User: Which surface of the Wolinella succinogenes rhodanese domain-containing protein does this antibody Fv cover?

Target: MRGWKSLFGVVVMTLGLQAQTLELGSYLERFDYKEREEMKIKLAEALALYEAGEAEILDIRFQEEWEVWRLGFGKHIPLPELPGRLGELDKKRLIITICPHYDRALMARLYLVTQGFKARYLSDGMLGMVGYLRGANAKEFLEEIKR

Starting design: VH: EVKLEESGGGLVQPGGSMKLSCAASGFTFSISTMDWVRQSPEKGLEWVAEIWNKAISYAIHYAESVKGRFTVSRDDSKSSVYLQMNSLRAEDTGIYYCSGSVGKYWGQGTLVTVSA VL: QVVLTQSPGIMSASPGEKVTITCSASSSVNNIYWFQQKPGTSPKLWIYSTSNLASGVPARFRGSGSGTSYSLTISRMEAEDAATYYCQQVVSYPYTFGGGTKLEIK

Predicted starting complex, target first:
């Protein structure tokens, strides 16, 4: 039987363009309430995906900010350097962009999506992350990611 | 202990249909990306399909050779991923593996033979 | 689609020898995954994101490369390393595997 198959649920598949770049205008034309929610990620889910190896955490702060203090995990690519350093990121993993709050992380996330990555920005920010990763929470987190 | 167990393989005639299942345990299935990969002597390892987790709205992608004929799905409440295979062809013959957590976990495979 | 060409197809190495297996892509890819497979078993993730060793993989293994040229290196061959190694690109759909390199112990 060769029935019409509903492939709209797999529009990404039928376009065959998931691995390629997307023009910003085209992304904006597709923006909807689902995308509005999916562009961001909260701390608990972000850490769970990172611990599971499903995500990379990407700090996009300037070099000077990173030199003053930094996380002991994840990757650091200053936002202006991101376009030239995409090869350091893994397209099979979710890229979680971070900065102290979320404005730069949102910009990085948008760019990564136009470049064929799956990406979400951390809406809690680095400030929320470091506020959680203290004492026993930090110890337990480090033990989990070293496994 | 992590386990992935494929089932549903067997002998089927060209043009037939078959549904494979993969039951998972020992890890948090609901946040894991799942893939189907097949292996044959002639083509080696061949990626078939992926289904992402809830964080990416269960995004699905297929190999061109199976697009339109195969449908991947998952049920997080049953920790299971499925592959519905329709319009089967001889070149679909092989061992079908489910793979989880970006290639970290693999099942033992289930043999699918498409032959008259 | 991106074609991955592994070289050599088959090779032998004595214990203690350095082994290098290559994976060449028909167009630029960002990252390569490597899988080890022994007869009668499922593939195992060996190296992810080009250079990261999967859990439990001995430190004598190393992944490297960029663009179209990638390699898996064993600094000192051991008998347990005999297996077939596959590279995979996960950048462009459809994801593709190399044809494999069968590594044997002398």

Expert: It covers the charged loop from D90 to R93, a helical patch around A48 and L49, and nearby E38, E54, L94, K118 and R120. All structures and outcomes here are computed, not measured. Binder residues carry VH or VL and are numbered sequentially along each chain; the others are the target's.

User: VH I56 rests against L94 and K118. Is VH I56V a tighter or looser binder?

Expert: Tighter, by prediction, so it becomes the baseline. Valine keeps K118 but leaves L94, which does not explain the gain.

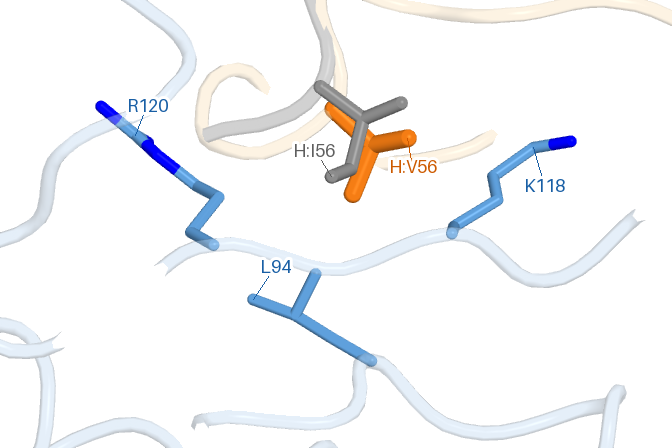
VH I56V beside L94, K118 and R120, with the old side chain gray, the new orange and target residues blue. Each close-up shows one of several predicted models, with close polar atoms joined by dashes; the discussion ignores those that don't recur across predictions.

User: VH S101 grazes E54, and VL Y33 hydrogen-bonds to D90 and R93. Is binding gained or reduced with VH S101I/VL Y33K?

Expert: Predicted binding is greatly reduced. Isoleucine only brushes A52 and E54, and lysine K92. The tyrosine's bonds vanish, as does the VL S49 bond to D90. A weakened hold on the loop is a plausible cause, though this trial isolates neither replacement.

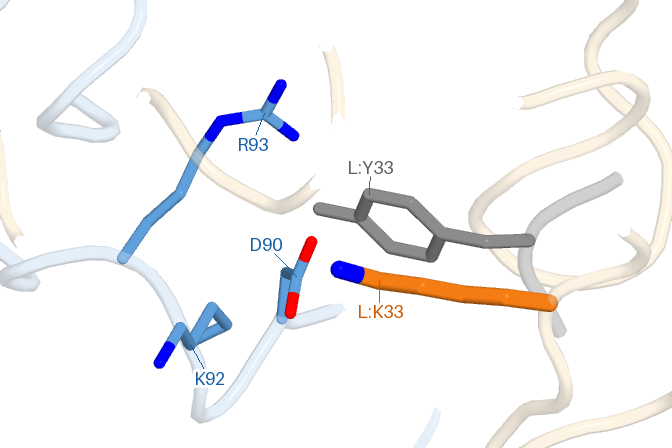
VL Y33K beside D90, K92 and R93.

User: VH I31 lies against A48 and L49. Would VH I31L hurt binding?

Expert: No, it is predicted to help, and is carried forward. Leucine also reaches A52, so its shape probably suits this nonpolar helical patch better. Elsewhere, VH S101 gains a hydrogen bond to E54, while VL Y33 loses its bond to R93.

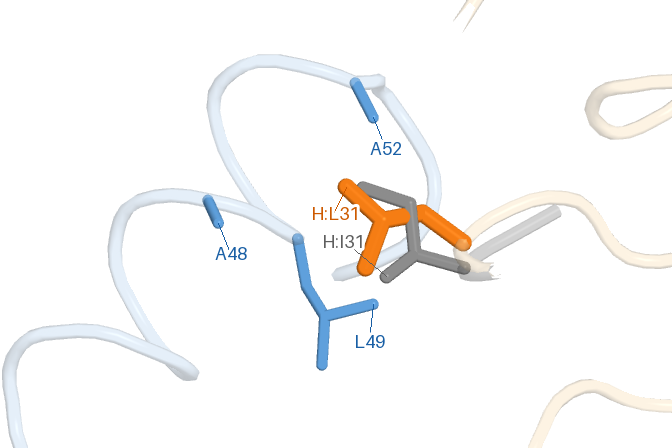
VH I31L beside A48, L49 and A52.

User: VH L31 covers that patch, VL Y33 bonds to D90, and VL Y95 leans on K92. Which way does binding move with VH L31P/VL Y33R/VL Y95K?

Expert: Sharply downward in the prediction. No reliable pose emerges, so contacts cannot explain it. Proline may distort its loop, and the added positive charges may repel K92 and R93.

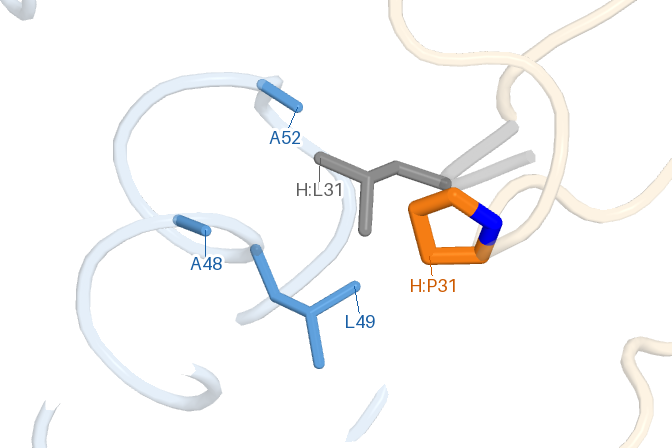
VH L31P laid onto the earlier design's pose, beside A48, L49 and A52.

User: VH S57 hydrogen-bonds to E38. Does VH S57T raise, lower or preserve binding?

Expert: It lowers predicted binding. Threonine keeps the bond and adds packing against E38. VH S101 loses its bond to E54, but VL N30 gains one to the L89 backbone, leaving the cause unclear.

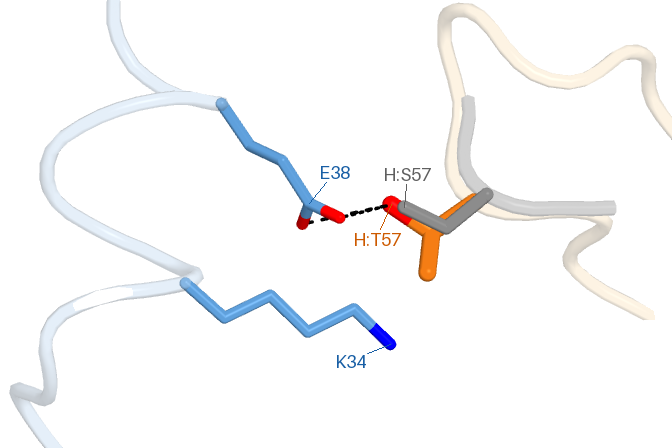
VH S57T beside K34 and E38.

User: VH W52 lies across K92, R93 and K118, and framework residue VL Y48 meets R93. Is VH W52Q/VL Y48R tighter or looser than the baseline?

Expert: Much looser, as modelled. Glutamine retains only K118, and arginine puts a positive charge near R93. Lost aromatic packing and repulsion could both contribute.

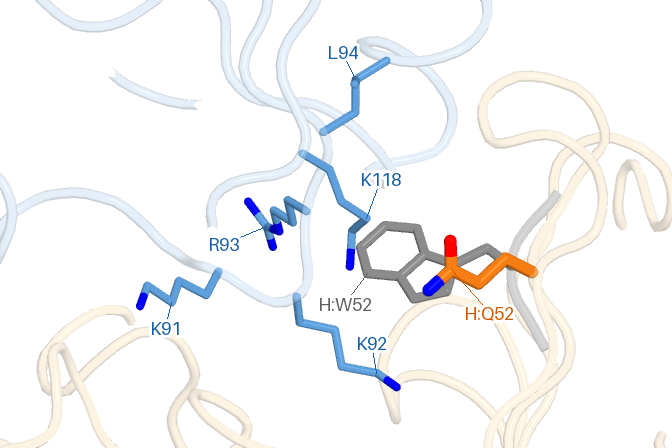
VH W52Q beside K92, R93 and K118.

User: VH S32 skims E54, VL N30 sits against G87, and VL V91 against K91. Is binding gained or reduced with VH S32A/VL N30G/VL V91N?

Expert: Gained, by prediction, and all three join the baseline. Each new residue touches the same partner only lightly, while VL N31 adds a hydrogen bond to the G87 backbone. Glycine might let its loop settle differently, but no single replacement can take the credit.

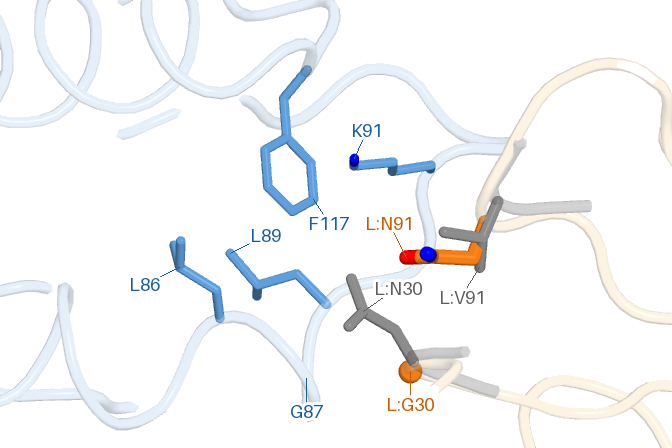
VL N30G/V91N beside G87, L89 and K91.

User: VL N31 bonds to the backbone of G87 and L89, and VL Y33 now bonds to both D90 and R93 again. Would VL N31D/Y33W hurt?

Expert: Yes, it is predicted to hurt badly. Those bonds disappear, along with the VL S49 bond to D90. Aspartate may be unwelcome near acidic D90, and tryptophan is bulkier than tyrosine and lacks its hydroxyl.

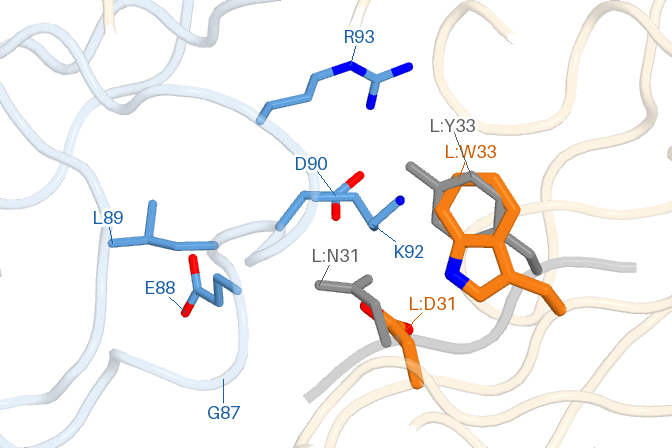
VL N31D/Y33W beside G87, L89, D90 and R93.

User: Starting from those same tyrosine bonds, which way does binding move with VL Y33K alone?

Expert: Downward, in the prediction. Lysine forms a salt bridge with D90, but the R93 bond goes, as do hydrogen bonds from VL S49 to D90 and VH T33 to E54. The charge pair apparently cannot replace that network.

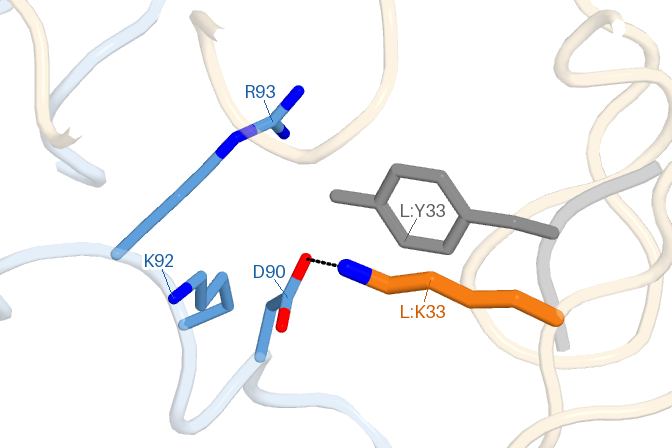
VL Y33K beside D90, K92 and R93.

User: VH S101 lightly touches E54, and VL N31 has its backbone bonds to G87 and L89. Does VH S101G/VL N31V raise, lower or preserve binding?

Expert: It raises predicted binding and becomes the baseline. Valine trades those bonds for packing against D90, while glycine still skims E54. VH V102 gains packing against E54, and VH K104 bonds to the A52 backbone. CDR-H3 may be seating more closely, though either replacement could drive the gain.

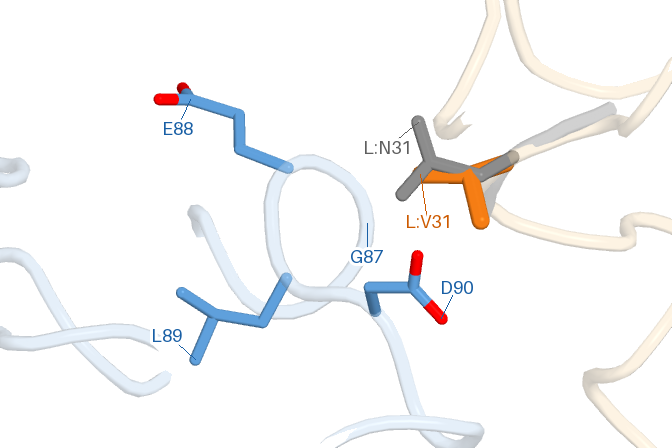
VL N31V beside G87, E88, L89 and D90.

User: VL Y93 brushes Q18 and K118. Is VL Y93Q tighter or looser?

Expert: Neither; predicted affinity about matches the baseline, which keeps tyrosine. Glutamine finds no lasting contact, suggesting a peripheral position.

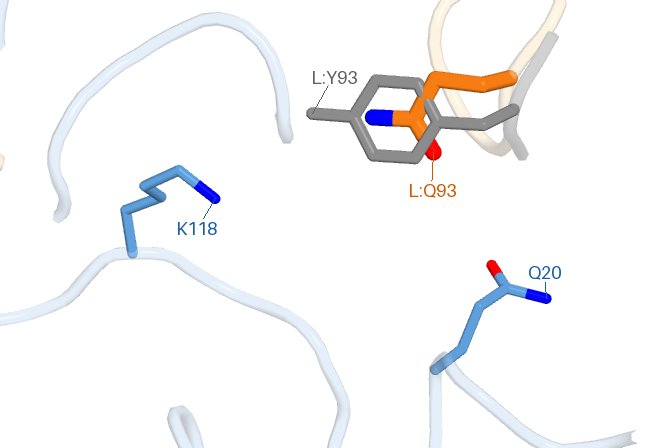
VL Y93Q beside Q20 and K118.

User: VH D35 forms a salt bridge with K92, VH W52 spans K92, R93 and K118, and VL Y93 grazes Q18 and K118. Is binding gained or reduced with VH D35L/VH W52F/VL Y93F?

Expert: Greatly reduced, as computed. The pose is too uncertain to read contacts from. Removing a charge partner of K92 and shrinking the ring beside it are both plausible causes.

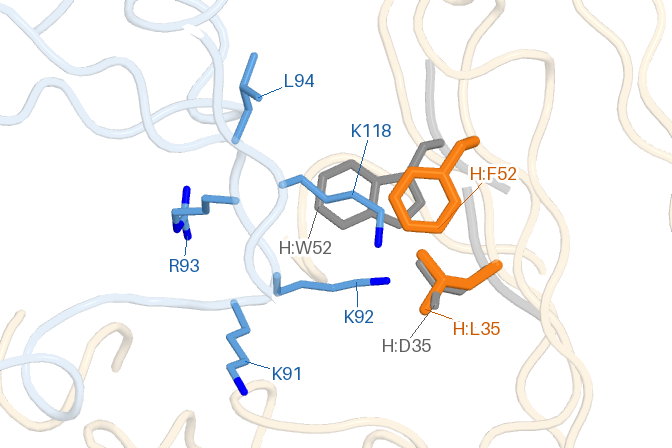
VH D35L/W52F laid onto the earlier design's pose, beside K92, R93 and K118.

User: With VH D35 paired to K92 in the baseline, which way does VH D35Y alone move binding?

Expert: Steeply downward, by prediction. Tyrosine rests against K92 without the salt bridge, VH V56 leaves L94, and VL Y33 loses its R93 bond. New bonds elsewhere to K91 and K118 do not compensate, so the negative charge probably matters, though bulk may also interfere.

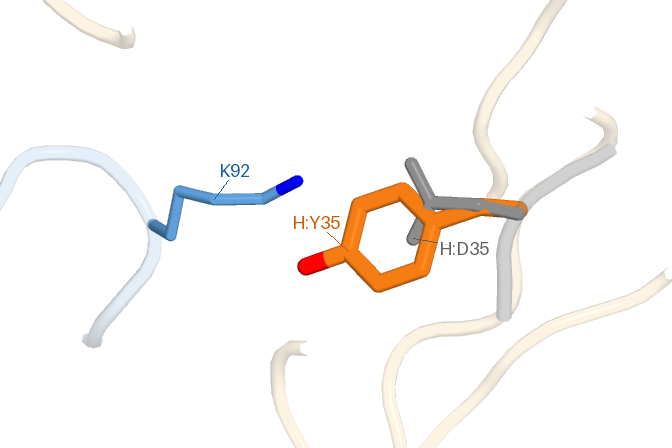
VH D35Y beside K92.

User: VH V56 contacts L94 and K118, and VH V102 sits among E54, K92 and R93. Does VH V56W/V102E raise, lower or preserve binding?

Expert: It lowers predicted binding greatly. Tryptophan keeps both partners, while glutamate pairs with K92 but lies near negatively charged E54. VH W52 loses K92 and R93, and VH L31 loses A52. Repulsion, added bulk or both may unsettle the interface.

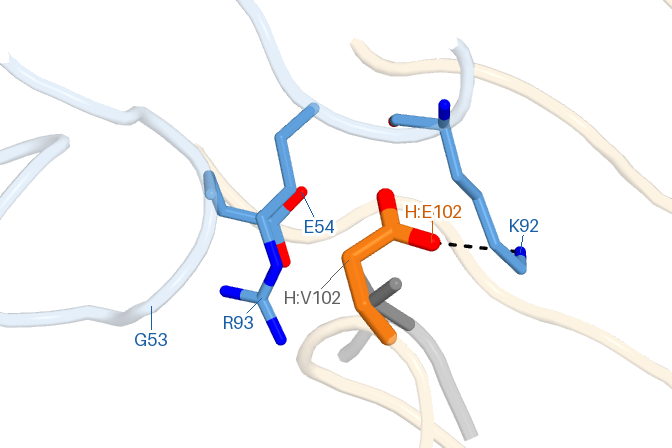
VH V102E beside G53, E54, K92 and R93.

User: Which design is best overall?

Expert: The one carrying VH I31L/S32A/I56V/S101G and VL N30G/N31V/V91N. It is predicted to bind far better than the start, with a confidently modelled interface.

Final design: VH: EVKLEESGGGLVQPGGSMKLSCAASGFTFSLATMDWVRQSPEKGLEWVAEIWNKAVSYAIHYAESVKGRFTVSRDDSKSSVYLQMNSLRAEDTGIYYCSGGVGKYWGQGTLVTVSA VL: QVVLTQSPGIMSASPGEKVTITCSASSSVGVIYWFQQKPGTSPKLWIYSTSNLASGVPARFRGSGSGTSYSLTISRMEAEDAATYYCQQVNSYPYTFGGGTKLEIK

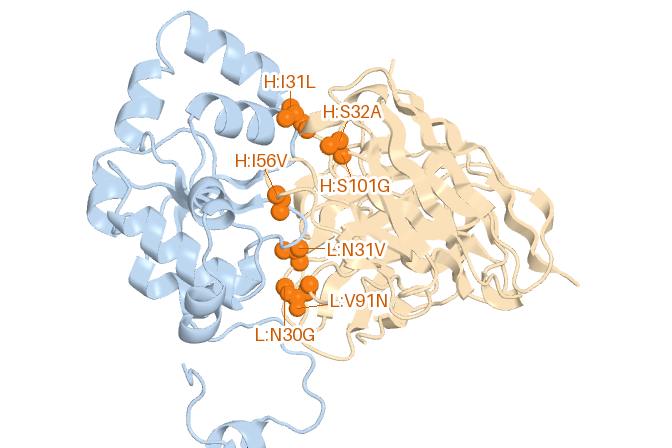
The final complex, with the target pale blue, the binder pale orange and side chains that differ from the start as orange spheres.

User: What does this target want from a binder?

Expert: The predictions favor surrounding K92 with acidic VH D35 and E50, aromatic VH W52 and VL Y95, and nonpolar VH V102. They favor hydroxyls at VL Y33 and S49 for D90, with VL Y48 against R93. Further out, they prefer leucine at VH 31 on the helix, valine over isoleucine at VH 56, and serine over threonine at VH 57. Small residues at VH 32, VH 101 and VL 30, valine at VL 31 and asparagine at VL 91 are supported only in combination.

They disfavor replacing VH D35 or VL Y33, even when a new contact appears. On the less certain evidence of combined replacements, they also argue against shrinking VH W52, adding positive charge near K92 and R93, or placing an acid beside E54.